# Substitutions in a minibinder against a grass phenylalanyl tRNA synthetase beta chain protein

The starting design is an 85-residue minibinder that lays one strand and two helices against its target, a phenylalanyl tRNA synthetase beta chain core domain-containing protein from Poaceae.

Target: MLVPLIIVRLAALYCNRVSGFEEIMGLVDSIVKVVRAPHVNFGENYYVPTDEPEFFPKRQCKIVTSDGKQVGYLGIVHAEVLRKFGIPDPCTFVEMDLEALL

Starting design: NNGVLVIMVYLSGPELGNEPADVEILPADASEEEIDKTLERMIKKAKKAQKAARKGKAKISDKYKKLANDPIVQLIALLQEARSQ

Computed backbone of the complex, before any changes:
């Protein structure tokens, strides 16, 4: 199966006085809706826990389609990373391969 | 409320790396309707940029050029780089 040489991807960062974990999950729902993703049920649980050092433990996951293919990931950015960039507010990050949803 | 939602759509490829196609900054309290409309516009624009890039005509978004020194934009770039390995 050929993968396109140039693909469309999306990244987002939500920065507010409180973490935007639920807000970023809402954005993922909007993306799935807007792209009319085949084989992905709107509102179904498409998150799988992960454990990467740039995010807070237990506040991160990968995003999977119904057949288990990873199309993205999200997490609350670790405070030590934020400090290095001088960002005073909590941030939640998401990245998605939009091409995989099409 | 001074929180923000920054959305970046970009092209990714073997010789392209990560080429920003569009950047939008929304208030943290933006409505679902505003977010949906913004996503529709950004995805359309990115698909047009994808077609141009396949013809060798890709360009960096003017908004990204102006925001290159913004700490939030730099953080997005670092997180993308950390995960691309």

Binder strand 1 pairs with the backbone of target I7 through C15. Helix 1 rests against target L27 to V34 and L98 to L102, while helix 3 covers target L13, F85, I87 and F93. All structures and binding outcomes here are computed, and none is measured. Each mutant is compared with the baseline, the best design so far, and its substitutions carry forward only if it becomes the new baseline.

(1) Y to Q at position 10, A to W at 46 and R to V at 54 leave predicted affinity about the same. W46 reaches target V8, L98 and L102, but the other two side chains lose hydrogen bonds to target E95 and I6. Gain and loss may cancel.

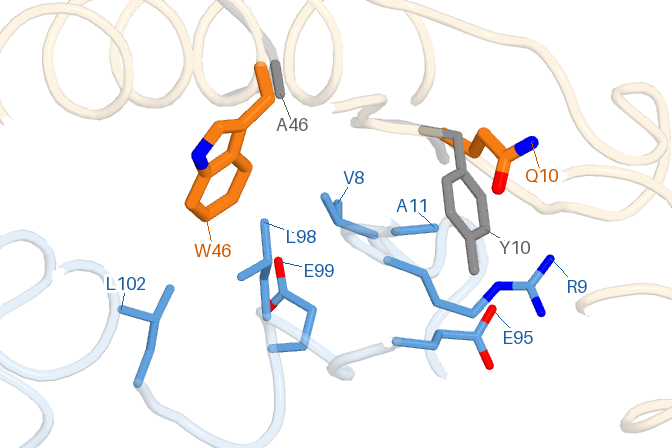
Y to Q at position 10 and A to W at 46 (old side chains gray, new orange) beside target V8, R9, E95 and L98 (blue). Throughout, dashed lines are the polar contacts of just the one model drawn; the discussion ignores those that don't recur across predictions.

(2) N to D at position 18, L to I at 39 and A to G at 82 are computed to be roughly neutral. D18 forms a salt bridge with target R9, while I39 loses target S30 but preserves leucine's hydrophobic contacts with L27, I31 and V34.

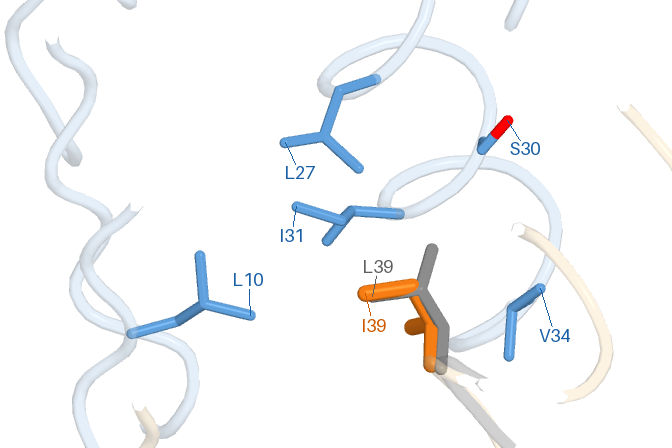
L to I at position 39, with target L27, S30, I31 and V34.

(3) With N to L at position 2, V to Y at 4 and P to M at 71, predicted affinity hardly moves. Y4 keeps the backbone hydrogen bond to target C15 and adds packing there. M71 only grazes target I87, where proline rested, and position 2 still has no lasting contact.

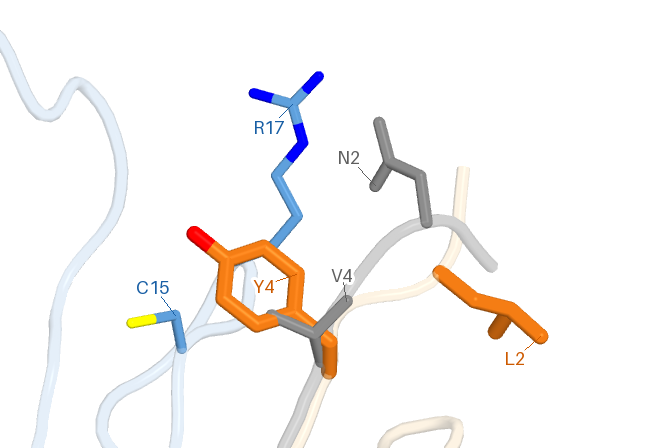
V to Y at position 4 and N to L at 2, with target C15 and R17.

(4) M to E at position 8 and Q to R at 50 are expected to make little difference. Position 8 still pairs with target A11 through its backbone. R50 trades glutamine's hydrogen bonds to target I6 and E99 for a salt bridge with E99, perhaps an even exchange.

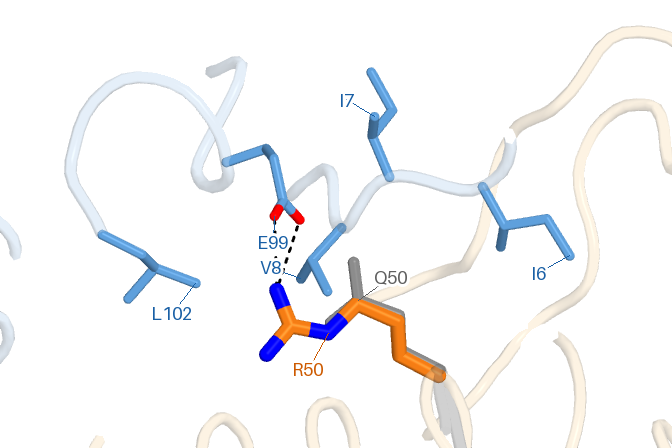
Q to R at position 50, with target I6, V8 and E99.

(5) G to S at position 13 and L to S at 78 are computed to be favorable, and this mutant becomes the baseline. S13 packs against target I6, where glycine only brushed target L5. S78 touches target F85, as leucine did. The new loop contact may contribute, but neither substitution is tested alone.

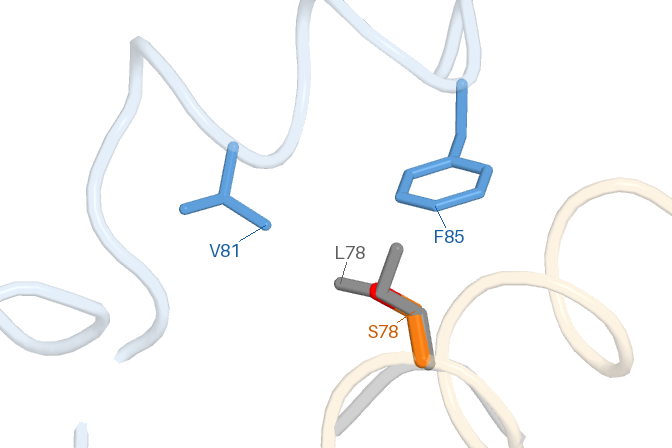
L to S at position 78, with target V81 and F85.

(6) L to P at position 5, A to V at 46 and I to L at 72 are expected to hurt greatly. V46 and L72 add packing, but position 5 shifts from target Y14 to N16, and binder V4 loses its backbone bond to target C15. Proline, poorly suited to strands, probably disturbs the pairing.

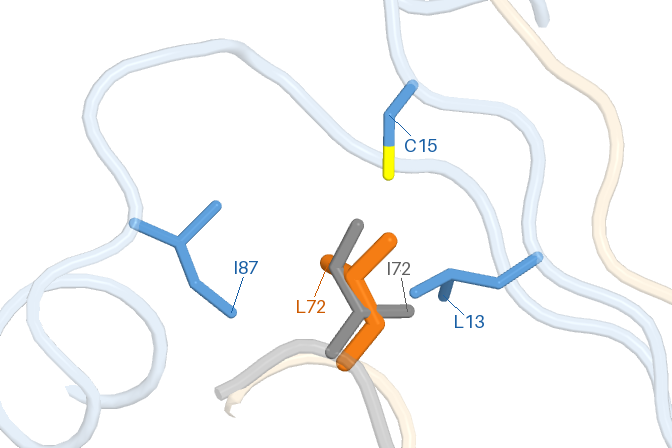
I to L at position 72, with target L13, C15 and I87.

(7) Y to F at position 10 and R to K at 54 give similar predicted affinity. Lacking a hydroxyl, F10 loses the hydrogen bond to target E95. K54 still touches target I6 but drops arginine's polar links to I6 and E99, which therefore appear dispensable.

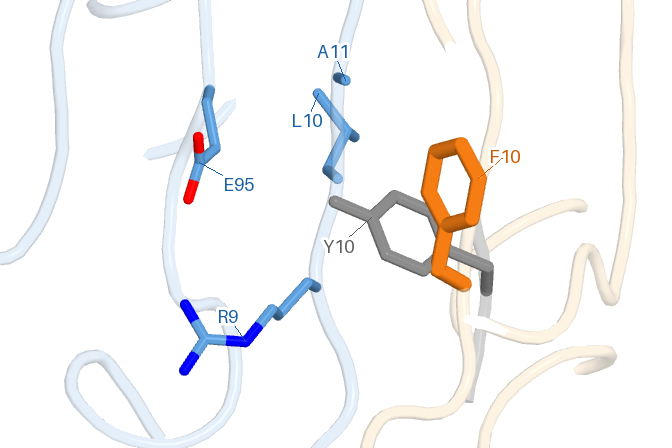
Y to F at position 10, with target R9, L10 and E95.

(8) For L to G at position 75 and R to W at 83, predicted affinity is lower. Leucine covered target L13, F85 and I87, whereas glycine scarcely reaches I87. W83 adds target E54 and F55, but the lost hydrophobic cover likely matters more.

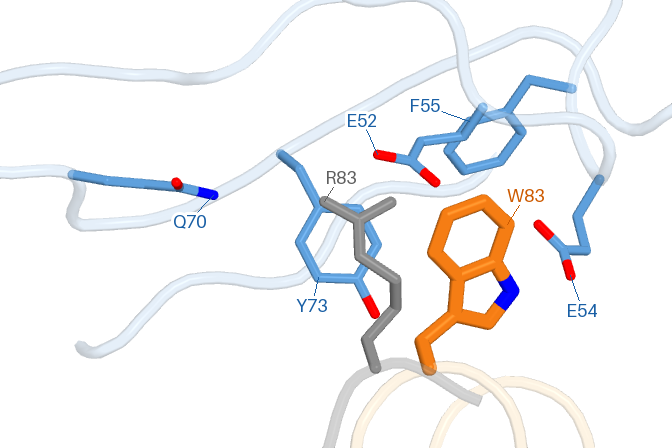
R to W at position 83, with target E54, F55 and Y73.

(9) A to T at position 28, A to V at 46 and K to H at 47 produce no clear computed change. T28 adds a hydrogen bond to target N16 and V46 sits more firmly on target V8, while H47 largely gives up lysine's contact with target L102.

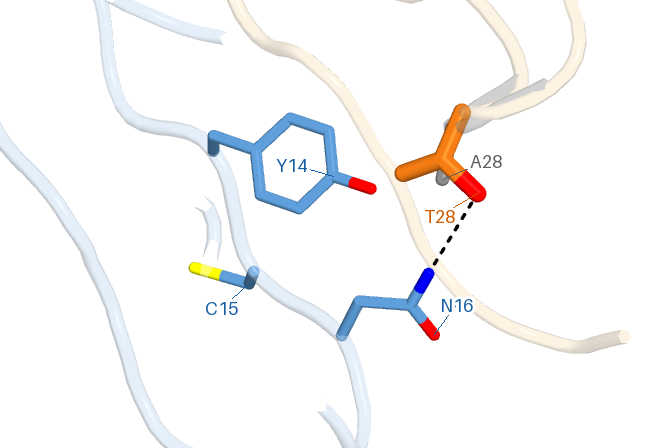
A to T at position 28, with target Y14 and N16.

(10) V to K at position 4, S to D at 12 and Q to V at 80 are expected neither to help nor to hurt. Strand pairing survives, and D12 gains a salt bridge with target R9. V80 cannot make glutamine's hydrogen bond to target E95, possibly offsetting that gain.

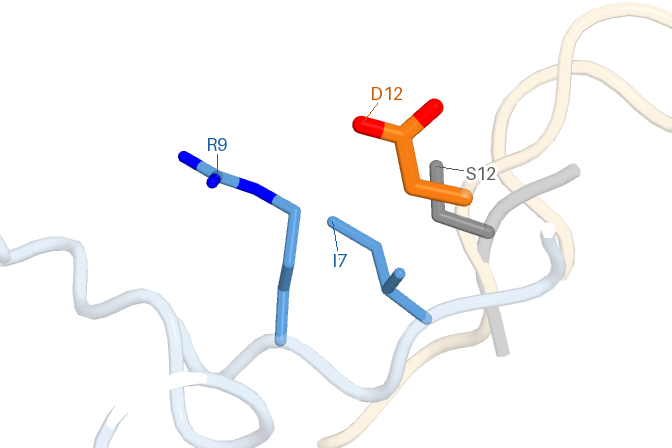
S to D at position 12, with target I7 and R9.

(11) M to I at position 8, R to K at 54 and Q to R at 80 are expected to help, and all three join the baseline. I8 keeps its backbone bond to target A11, and position 54 moves from target I6 and E99 to V3. R80 replaces a hydrogen bond to target E95 with a salt bridge and touches A11, despite the positive target R9 nearby. That bridge is a plausible cause, though it is not isolated.

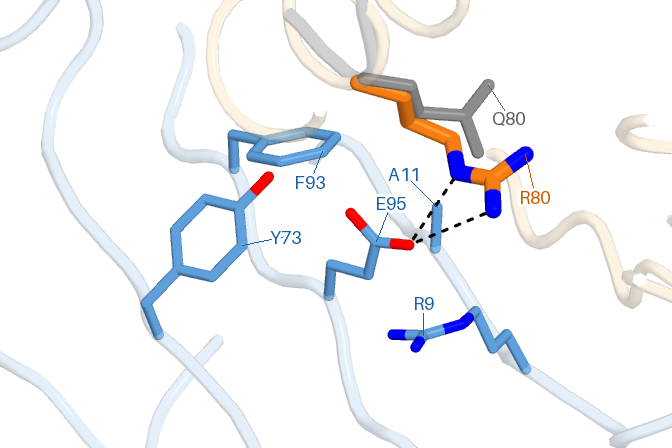
Q to R at position 80, with target R9, A11 and E95.

(12) L to I at position 5, V to I at 6 and R to W at 80 are computed to be unfavorable. Both strand positions keep their contacts. W80 lies against target R9 and E95 but carries no charge, so the missing salt bridge may explain the decline.

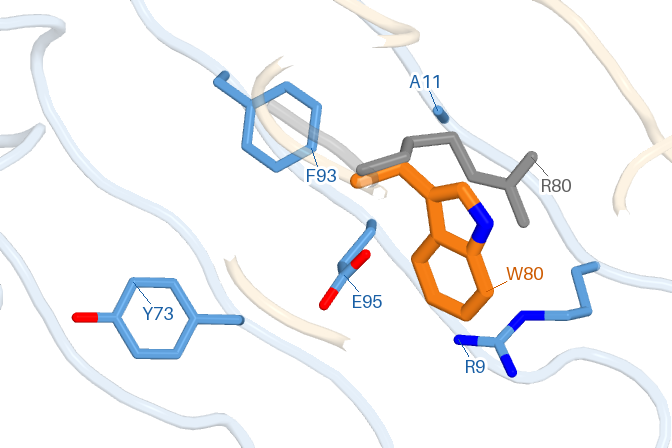
R to W at position 80, with target R9 and E95.

(13) L to Y at position 79, R to L at 80 and R to H at 83 lower predicted affinity. Y79 adds target F55 and V77, and both Y79 and H83 hydrogen bond to target E54. L80 forfeits the salt bridge with target E95, a likely cost, although tyrosine's bulk may also contribute.

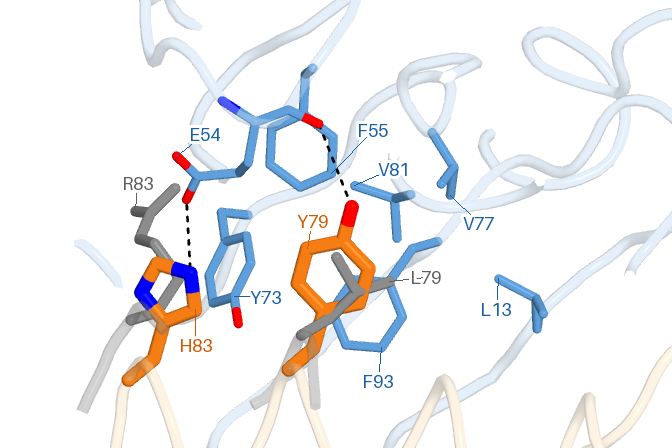
L to Y at position 79 and R to H at 83, with target E54, F55, Y73 and F93.

(14) After I to Q at position 35 and K to M at 47, predicted affinity is essentially unchanged. Position 35 remains at the fringe, near target L27. M47 meets target L102 as lysine did, suggesting that this contact needs no charge.

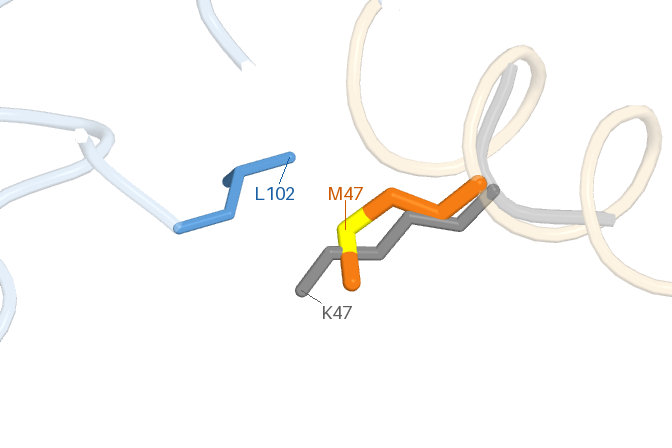
K to M at position 47, with target L102.

(15) L to F at position 11 and L to M at 79 are expected to hurt. F11 adds target V8, and M79 adds target F55 and V77. Binder L16 and I43 lose target I6 and L98, respectively, but the contacts do not clearly explain the result.

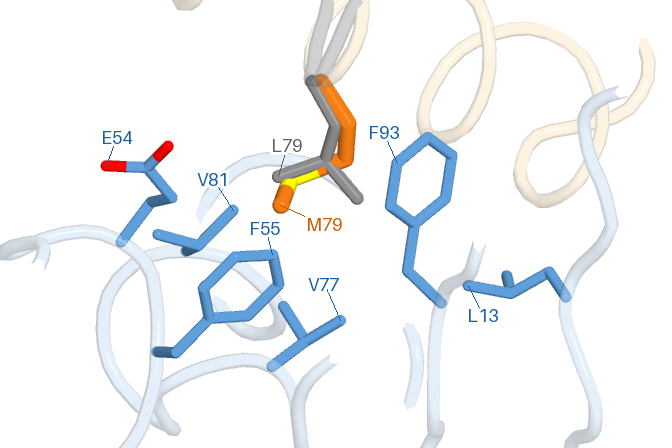
L to M at position 79, with target E54, F55, V77 and F93.

(16) N to G at position 1, L to Y at 11 and L to Q at 75 are computed to be strongly unfavorable. Position 1 had little contact to lose, and Y11 adds target V8. Q75 retains target I87 but loses L13, V77 and F85. A polar amide probably suits this hydrophobic patch poorly, though the ring at 11 may share the blame.

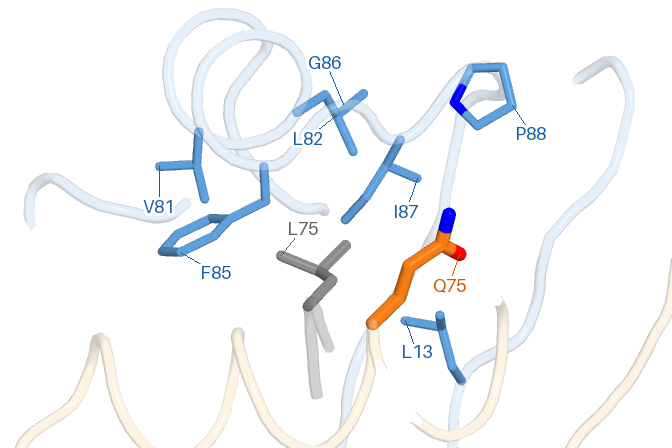
L to Q at position 75, with target L13, F85 and I87.

(17) I to N at position 8, S to E at 12 and I to Q at 72 keep predicted affinity near the baseline. Backbone pairing holds, and Q72 keeps target L13 while losing C15. E12 forms a salt bridge with target R9, again without evident net benefit.

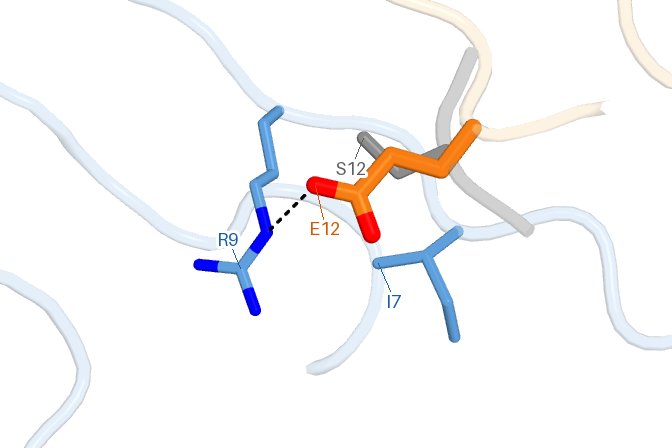
S to E at position 12, with target I7 and R9.

(18) With V to Y at position 9, A to I at 28 and L to E at 79, predicted affinity is far lower. Y9 adds target L98, and I28 keeps alanine's contacts. E79 puts a negative charge beside target E54, where leucine packed. Repulsion is a likely cause, although crowding by Y9 cannot be excluded.

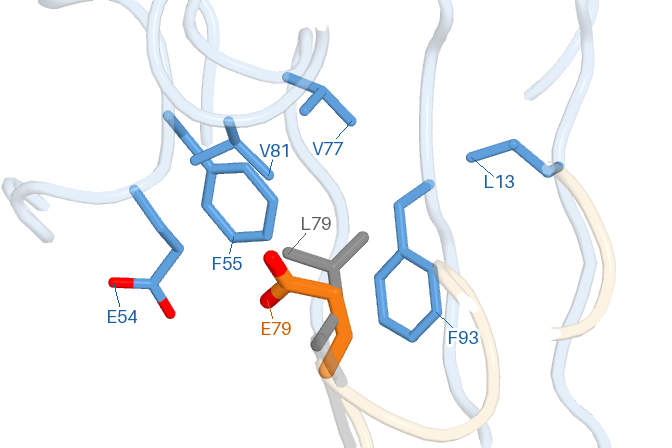
L to E at position 79, with target E54 and F93.

The best design overall is mutant 11, which carries S13 and S78 from mutant 5 along with I8, K54 and R80. Its predicted affinity is higher than the starting design's, and its interface is modelled with confidence.

Final design: NNGVLVIIVYLSSPELGNEPADVEILPADASEEEIDKTLERMIKKAKKAQKAAKKGKAKISDKYKKLANDPIVQLIASLREARSQ

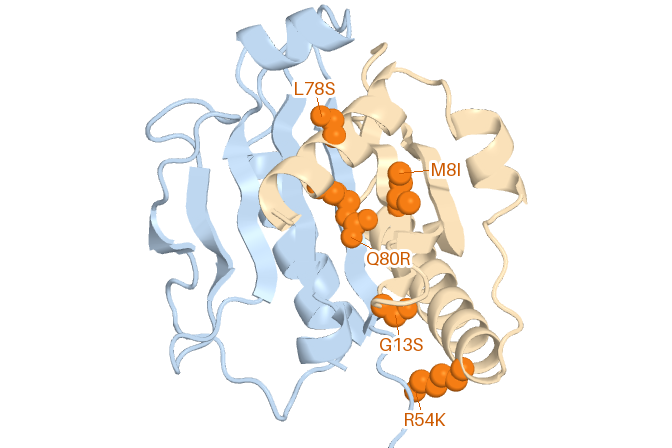
The final complex, with the target pale blue, the binder pale orange and side chains that differ from the start as orange spheres.

Because substitutions come in groups, preferences at single positions are inferences. The predictions favor an unbroken binder strand whose positions 4, 6, 8, 10 and 12 pair with the target backbone. Side chains at 4, 8, 10 and 12 can vary, whereas proline at 5 and aromatic rings at 9 or 11 appear only in unfavorable mutants. On helix 1, the favored design keeps aliphatic side chains at 39 and 43 against the target's helices, and acidic ones at 32 and 36 beside target K33.

On helix 3, the predictions favor leucine at 75 over target L13, F85 and I87, leucine at 79 against target E54 and F93, and arginine at 80 opposite target E95. They argue against a tiny or polar residue at 75, a longer, aromatic or acidic one at 79, and loss of the positive charge at 80. Additional contacts alone, including salt bridges to target R9, do not reliably raise predicted affinity.